Mutating a nanobody against a phage ABA sandwich protein

The target is a phage ABA sandwich domain-containing protein, or possibly one domain of it. Its binding site consists of loops and short strands rich in aromatic side chains. The binder is a nanobody, numbered sequentially along its chain rather than by an antibody scheme.

Target sequence: MNDRELLELAAKAAGLDLRWNEFWKGMYRLSADKVKGEHWDANSLWNPLADDGDALRLAVKLNLIVGAYGSYASVGETYDKQKLAPDVAEFICWHHETRGDQCAALRRAITRAAAEIGKNMGAA

Starting nanobody: EVQLVESGGGLVQAGGSLGLSCSASGLTSILALMGWYRQAPGKQREFVARISYKGITYYADTVKGRFTISRDNAKNTVYLQMNSLKPEDTAVYYCSSSDENFRTYWGQGTLVTVSS

Co-folded model of the target and the binder:
Amino acid sequence: MNDRELLELAAKAAGLDLRWNEFWKGMYRLSADKVKGEHWDANSLWNPLADDGDALRLAVKLNLIVGAYGSYASVGETYDKQKLAPDVAEFICWHHETRGDQCAALRRAITRAAAEIGKNMGAA
Amino acid sequence: EVQLVESGGGLVQAGGSLGLSCSASGLTSILALMGWYRQAPGKQREFVARISYKGITYYADTVKGRFTISRDNAKNTVYLQMNSLKPEDTAVYYCSSSDENFRTYWGQGTLVTVSS
């Protein structure tokens, strides 16, 4: 799944009214006044793969459990397997996938988890 | 009226590095987005990289890991550091920017030639 697909599905999971802008390659709010027609908001750029704040807010919005360890980061509905959560989903990003950037690895794990949620919202 | 002026283009051997810059003048508002496009002879203009006012970056797949975009908001200047250059990176590189309402401006372009 490429970055655009991840971001589109993650935005869907979070219930964000965002669209992909092909010129600047990103998720932006397309509105401002629906009566006046389409207006992009350039200050609305949303990218949890690249922005720590967007990633953190996404994880909070979706109630994700986040962990950052050694050579990888992981995100899921629950991190603590001792609570005996039988349907725990876990998404992993290894630091080498992000060239050793631990923040980028965690952001990617969060976005992958959100994208899977968004992907499954249309299955029912 | 907004003017964008690129500099730093030139001839470089494959495997080499080159830095581009683009300075904006005539601004009445902030440039929310700044970035680079390129156009090789006989090809369509293609996206290279962009950076938001907050510093959020995005790269074309063909340049990821080799190119780095940055900006200096105090100088209204965007930079493109190009490393590990390949002959297929040969193009005219255009600076582009947009204000908060997606009003878009273009520079005149700077030629980058990467020889084998």
């Amino acid at each position: 799944m490429n970055d655009r697909e991840l971001l589109e599905l993650a935005a869907k999971a979070a219930g964000l009214d965002l669209r992909w802008n092909e010129f600047w390659k990103g998720m932006y709010r397309l509105s401002a006044d629906k009566v006046k027609g389409e207006h992009w908001d350039a200050n609305s750029l949303w990218n949890p793969l690249a922005d720590d704040g967007d990633a953190l807010r996404l994880a909070v919005k979706l109630n994700l459990i986040v962990g950052a360890y050694g050579s990888y980061a992981s995100v899921g509905e629950t991190y603590d397997k001792q609570k005996l959560a039988p349907d725990v989903a876990e998404f992993i990003c290894w630091h080498h996938e992000t060239r050793g950037d631990q923040c980028a690895a965690l952001r990617r794990a969060i976005t992958r988890a959100a994208a899977e949620i968004g992907k499954n919202m249309g299955a029912a | 009226e907004v003017q964008l002026v690129e500099s730093g283009g030139g001839l470089v051997q494959a495997g080499g590095s080159l830095g581009l810059s683009c300075s904006a003048s005539g601004l009445t508002s902030i440039l929310a987005l700044m970035g680079w496009y390129r156009q090789a002879p006989g090809k369509q203009r293609e996206f290279v990289a962009r950076i938001s006012y907050k510093g959020i970056t995005y790269y074309a797949d063909t340049v990821k890991g080799r190119f780095t975009i940055s900006r200096d908001n105090a100088k209204n200047t965007v930079y493109l550091q190009m490393n590990s250059l390949k002959p297929e990176d040969t193009a005219v590189y255009y600076c582009s920017s947009s204000d908060e309402n997606f009003r878009t401006y273009w520079g005149q372009g700077t030629l980058v030639t990467v020889s084998s």

The site centers on the target's Phe23, Trp24 and Lys25, with Tyr28, Trp40, Ala42 and Asn43 nearby. All structures and outcomes here are computed, not measured. Each step mutates the baseline, the best nanobody so far, and is compared with it.

The first step puts valine in place of Phe102, in CDR3, and is predicted to bind worse. The phenylalanine lies against the target's Asn21, Trp24, Tyr28, Trp40, Asp41 and Ala42, whereas the mutant finds no reliable binding position. Valine is probably too short to span this largely aromatic patch.

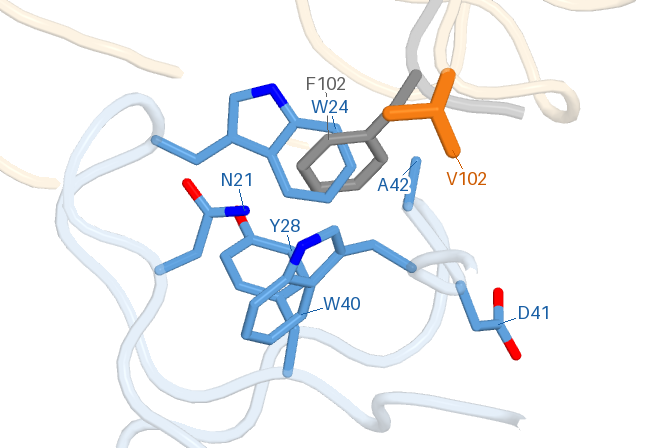
Valine in place of Phe102 near the target's Trp24, Tyr28 and Trp40, with the old side chain gray, the new one orange and target residues blue. Here and below, any dashes link polar atoms that lie close in one sampled model; some don't hold up in repeat predictions, and the text doesn't count them.

Histidine in place of Ser97, with glycine in place of Ser98, is disfavored by the calculation. Ser97 only grazes the target's Trp24, but Ser98 rests on it and hydrogen bonds to it. The model cannot place the mutant with confidence; added bulk at 97 or the missing side chain at 98 could be responsible.

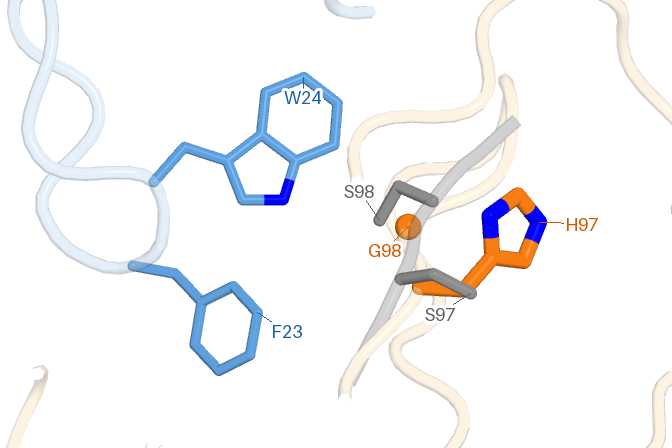
Histidine at 97 and glycine at 98, with the target's Phe23 and Trp24.

Next come arginine in place of Tyr58 and tyrosine in place of Asp99, a pair that scores below the baseline. Tyr58, in CDR2, packs against the target's Trp20 and Lys25, while Asp99 merely brushes its Ala42. Arginine could be repelled by that lysine, though the docking is uncertain and neither mutation can be blamed alone.

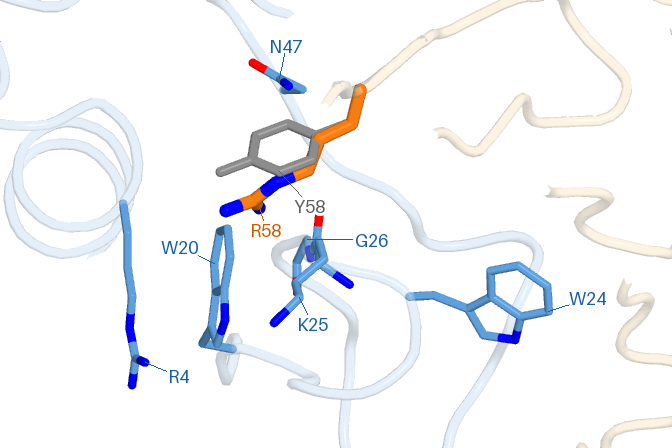
Arginine at 58, overlaid on the baseline complex near the target's Trp20 and Lys25.

Asparagine in place of Ser96 is expected to hurt. The serine sits at the fringe of the target's Phe23 and Trp24, and no dependable complex emerges without it. Such light contact explains little, although there may be no room for a larger polar group.

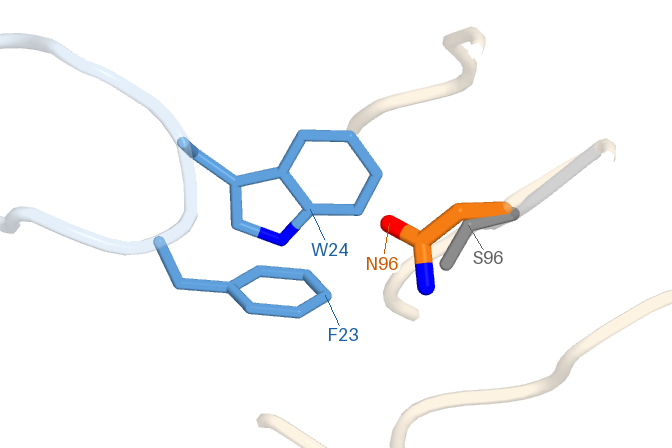
Asparagine at 96, overlaid on the baseline complex near the target's Phe23 and Trp24.

With proline in place of Tyr58, the nanobody is predicted to bind worse, and its orientation is unresolved. Proline cannot supply the broad face that tyrosine lays against the target's Trp20 and Lys25, and it may also distort the nanobody's strand.

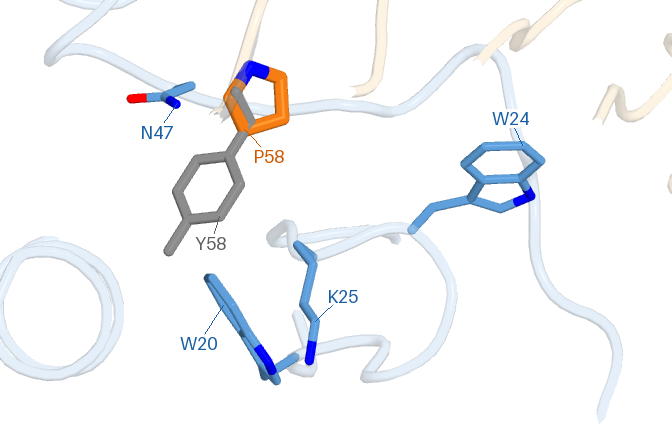
Proline at 58, overlaid on the baseline complex near the target's Trp20 and Lys25.

Alanine in place of Arg50, together with tyrosine in place of Phe102, is disfavored. Arg50, in CDR2, hydrogen bonds to the backbone of the target's Trp24 and Lys25 and leans on its Trp24 and Leu45. Alanine cannot make those bonds, and tyrosine brings a hydroxyl into a mostly nonpolar patch. Either might explain why no convincing complex forms.

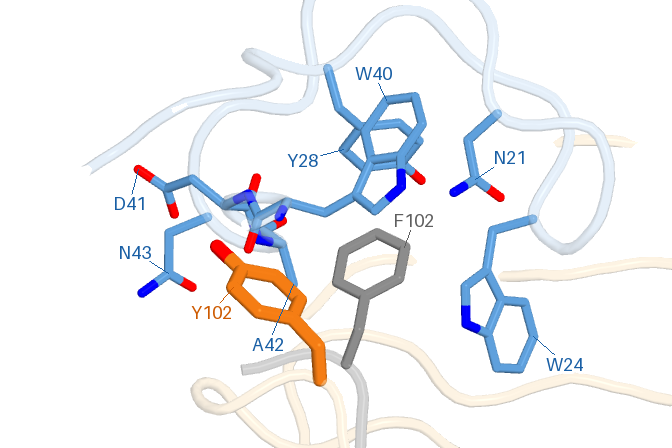
Tyrosine at 102, overlaid on the baseline complex near the target's Trp24, Tyr28 and Trp40.

Phenylalanine in place of both Arg50 and Tyr58 scores below the baseline. Position 58 keeps a ring, but position 50 has no side-chain donor left for the target's backbone. That loss is a plausible cause of the uncertain docking, though the tyrosine hydroxyl disappears too.

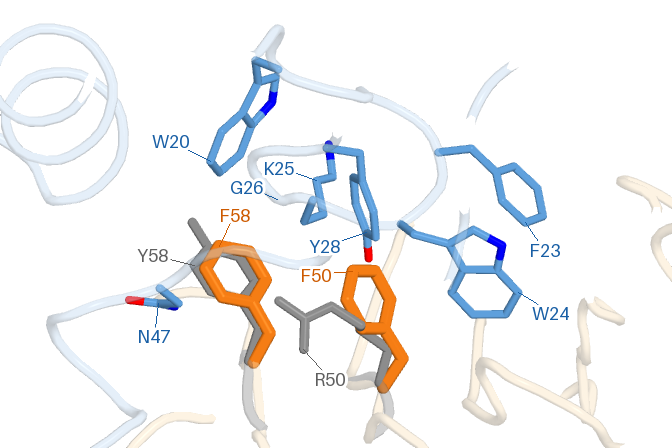
Phenylalanines at 50 and 58, overlaid on the baseline complex near the target's Trp20, Trp24 and Lys25.

The next step, methionine in place of Leu33 and tryptophan in place of Arg50, is expected to hurt. Leu33, in CDR1, nestles against the target's Trp24 and Tyr28, and methionine keeps its greasy character. Rigid tryptophan seems less able to mimic arginine's hydrogen bonds, but the mutant's placement is too doubtful to tell.

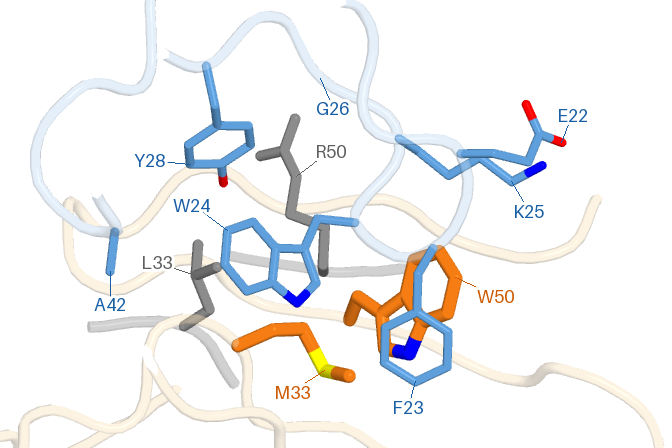
Methionine at 33 and tryptophan at 50, with the target's Trp24, Lys25 and Tyr28.

Threonine in place of Asp99 is disfavored by the calculation, which loses confidence in the complex. The aspartate hardly reaches the target's Ala42, so the contacts do not account for this result.

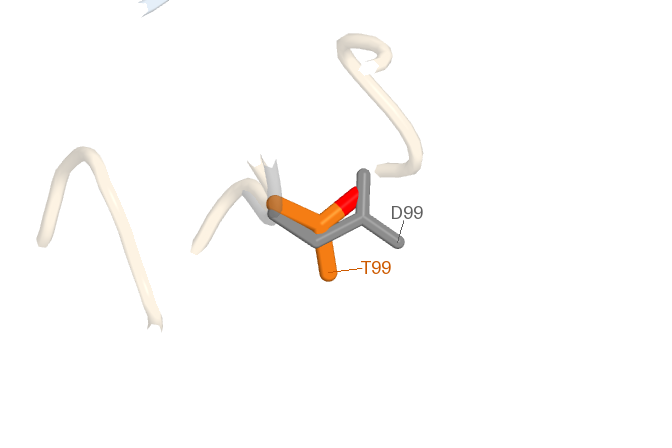
Threonine at 99, overlaid on the baseline complex, with no target residue close enough to draw.

Valine in place of Tyr58 is predicted to bind worse. No clear binding mode remains, perhaps because a short, branched side chain cannot cover the target's Trp20 and Lys25 as the ring does.

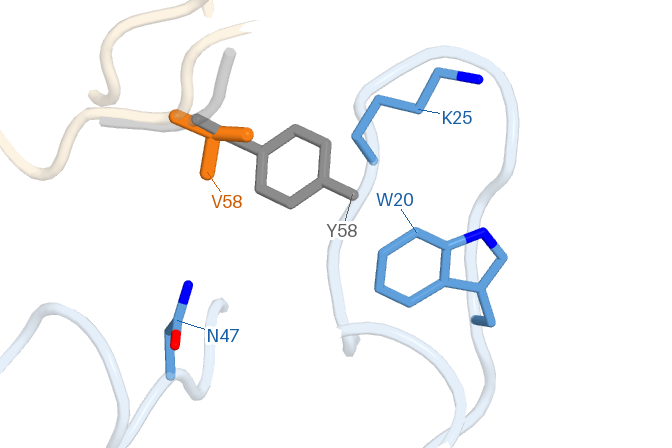
Valine at 58, with the target's Trp20, Lys25 and Asn47.

Leucine in place of both Ala32 and Tyr58 scores below the baseline. Ala32, in CDR1, meets the target's Ala42, where leucine might crowd, while leucine at 58 lacks tyrosine's flat face. The complex is poorly defined, and the two effects cannot be separated.

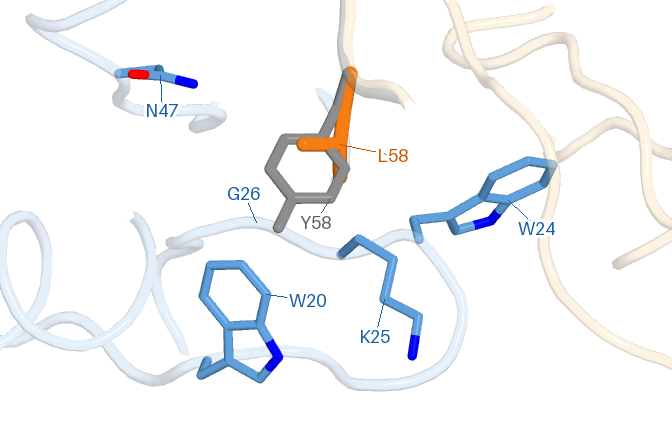
Leucine at 58, overlaid on the baseline complex near the target's Trp20 and Lys25.

Serine in place of Tyr58, with aspartate in place of Glu100, is favored by the calculation. Serine gives up the target's Trp20 and only skims its Lys25, so the ring is not indispensable. In CDR3, Asp100 no longer packs against the target's Asn43 but keeps the hydrogen bond to it, along with the backbone-to-backbone bond to the target's Ala42. The shorter acid may hold these bonds with less flexibility, although neither mutation is tested alone. Both enter the baseline.

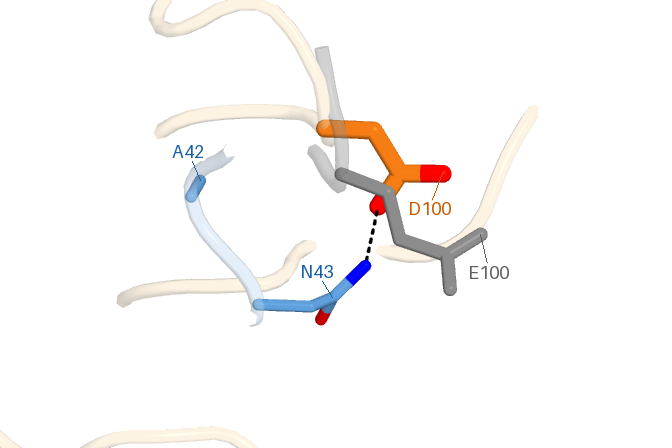
Aspartate at 100, with the target's Ala42 and Asn43.

Aspartate in place of Thr104, in CDR3, is predicted to bind far worse. The threonine packs against the target's Phe23, and the mutant has no trustworthy position on the target. Burying a charge beside that nonpolar ring is probably costly.

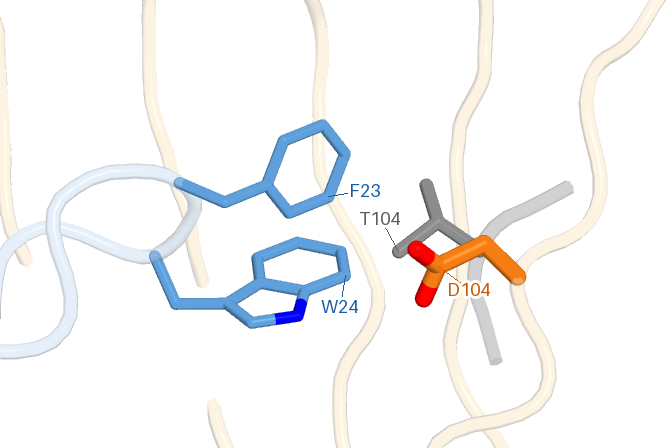
Aspartate at 104, with the target's Phe23 and Trp24.

Proline in place of Leu33, with leucine in place of Ser98, scores far below the baseline. Leu33 now touches the target's Trp24, Tyr28 and Ala42, and Ser98 abuts the same tryptophan. Proline may strip away packing, or leucine may overfill a tight space; the model settles on no credible arrangement.

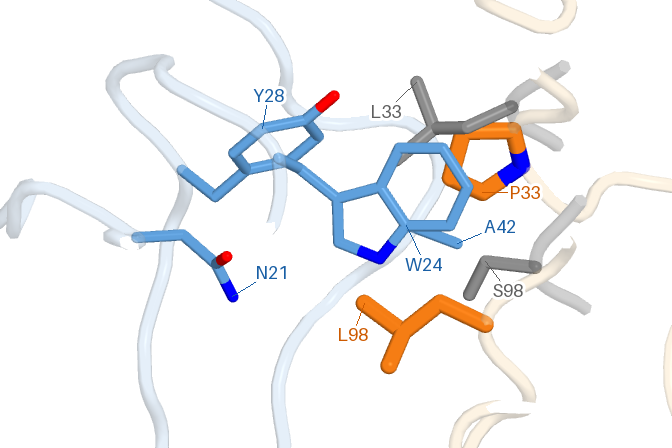
Proline at 33 and leucine at 98, with the target's Trp24, Tyr28 and Ala42.

Tyrosine in place of Ser58, with alanine in place of Ser98, is expected to help. The restored ring again covers the target's Trp20 and Lys25. Ser98 makes no hydrogen bond to the target's Trp24 in this baseline, so alanine preserves the packing while shedding a hydroxyl that may be unneeded. The credit cannot be divided, and both are carried forward.

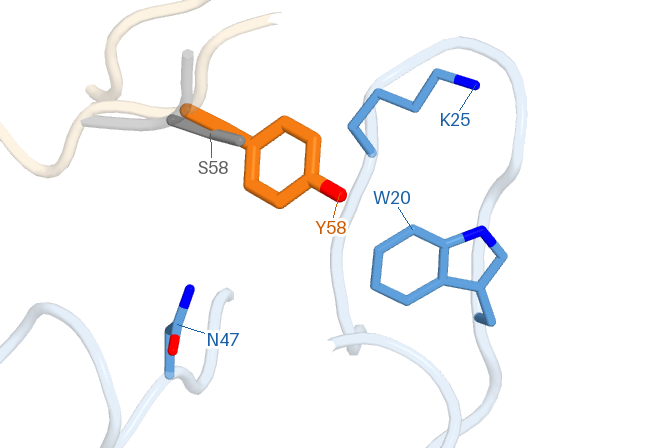
Tyrosine in place of Ser58, with the target's Trp20, Lys25 and Asn47.

Lysine in place of Asn101, in CDR3, scores about level with the baseline. Both side chains only graze the target's Trp40, which may explain the indifference. Elsewhere, the nanobody's Ile56 gains contact with the target's Ala50, and Asp100 loses its hydrogen bond to the target's Asn43. Asn101 stays.

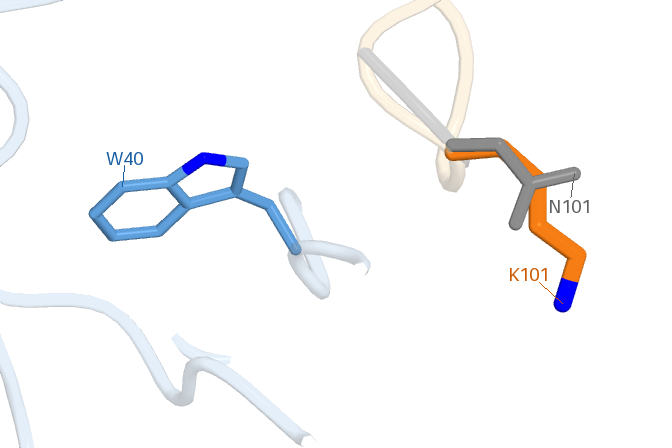
Lysine at 101, with the target's Trp40.

Methionine in place of Phe102 is predicted to bind better. It gives up the target's Asn21 but retains its Trp24, Tyr28, Trp40 and Ala42, and the nanobody's Ser96 now packs against that Trp24. Methionine has the reach that valine lacks, and its flexibility may let it fit among the rings more closely than phenylalanine. It joins the baseline.

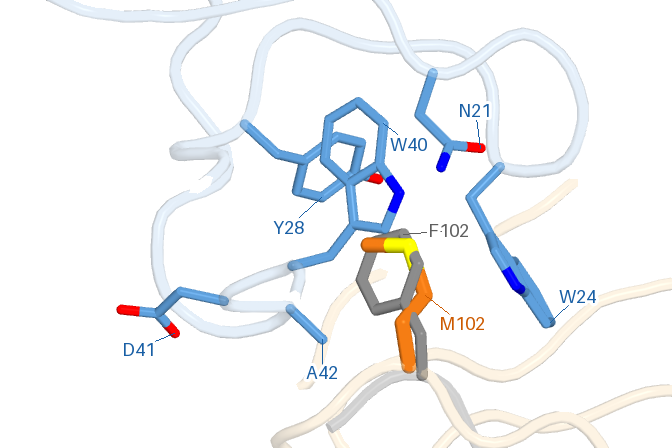
Methionine at 102, with the target's Trp24, Tyr28, Trp40 and Ala42.

Leucine in place of Asp100 is expected to make little difference. The backbone bond to the target's Ala42 survives, while the hydrogen bond to its Asn43 gives way to packing by Leu100 and the nanobody's Ala32. These changes appear to offset each other, and Asp100 is retained.

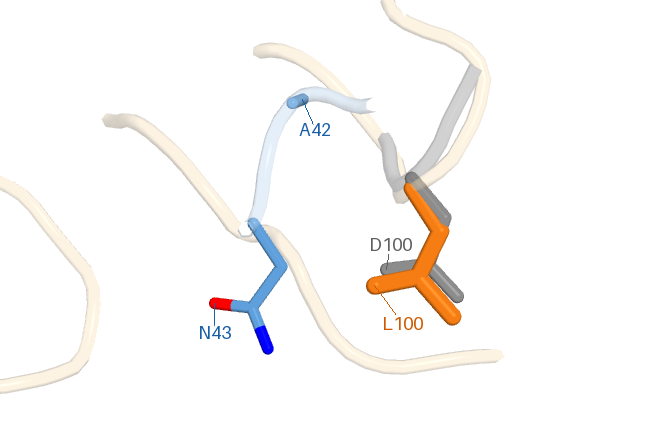
Leucine at 100, with the target's Ala42 and Asn43.

The best design therefore differs from the start by Ala98, Asp100 and Met102. It is predicted to bind far better, through a confidently modelled interface.

Final nanobody: EVQLVESGGGLVQAGGSLGLSCSASGLTSILALMGWYRQAPGKQREFVARISYKGITYYADTVKGRFTISRDNAKNTVYLQMNSLKPEDTAVYYCSSADDNMRTYWGQGTLVTVSS

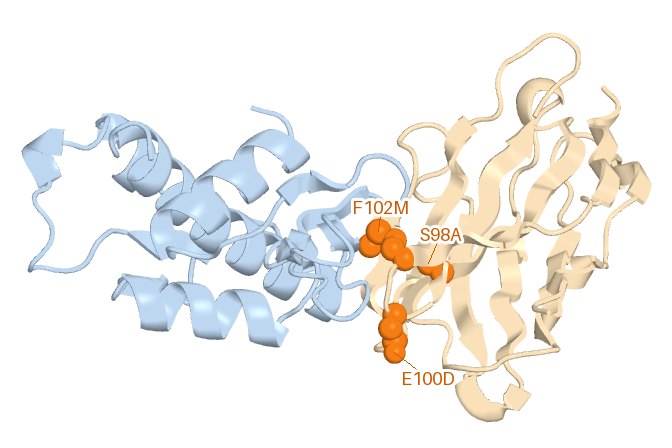
The final complex, with the target pale blue, the nanobody pale orange and side chains that differ from the start as orange spheres.

The predictions favor a binder that surrounds the target's Trp24 with close-fitting side chains: a long, flexible, nonpolar one at 102, leucine at 33, and small ones at 96 and 98. The target's Phe23 is covered by the binder's Thr104 and framework residues Tyr37 and Trp106. Arg50 supplies hydrogen bonds to the target's backbone, and every variant lacking it scores lower, though each carries another mutation. Tyrosine at 58 suits the target's Trp20 and Lys25, with serine tolerated alongside Asp100. Position 100 pairs its backbone with the target's Ala42 and accepts aspartate or leucine. The calculations argue against aspartate at 104, valine at 102, proline or valine at 58, asparagine at 96 and threonine at 99.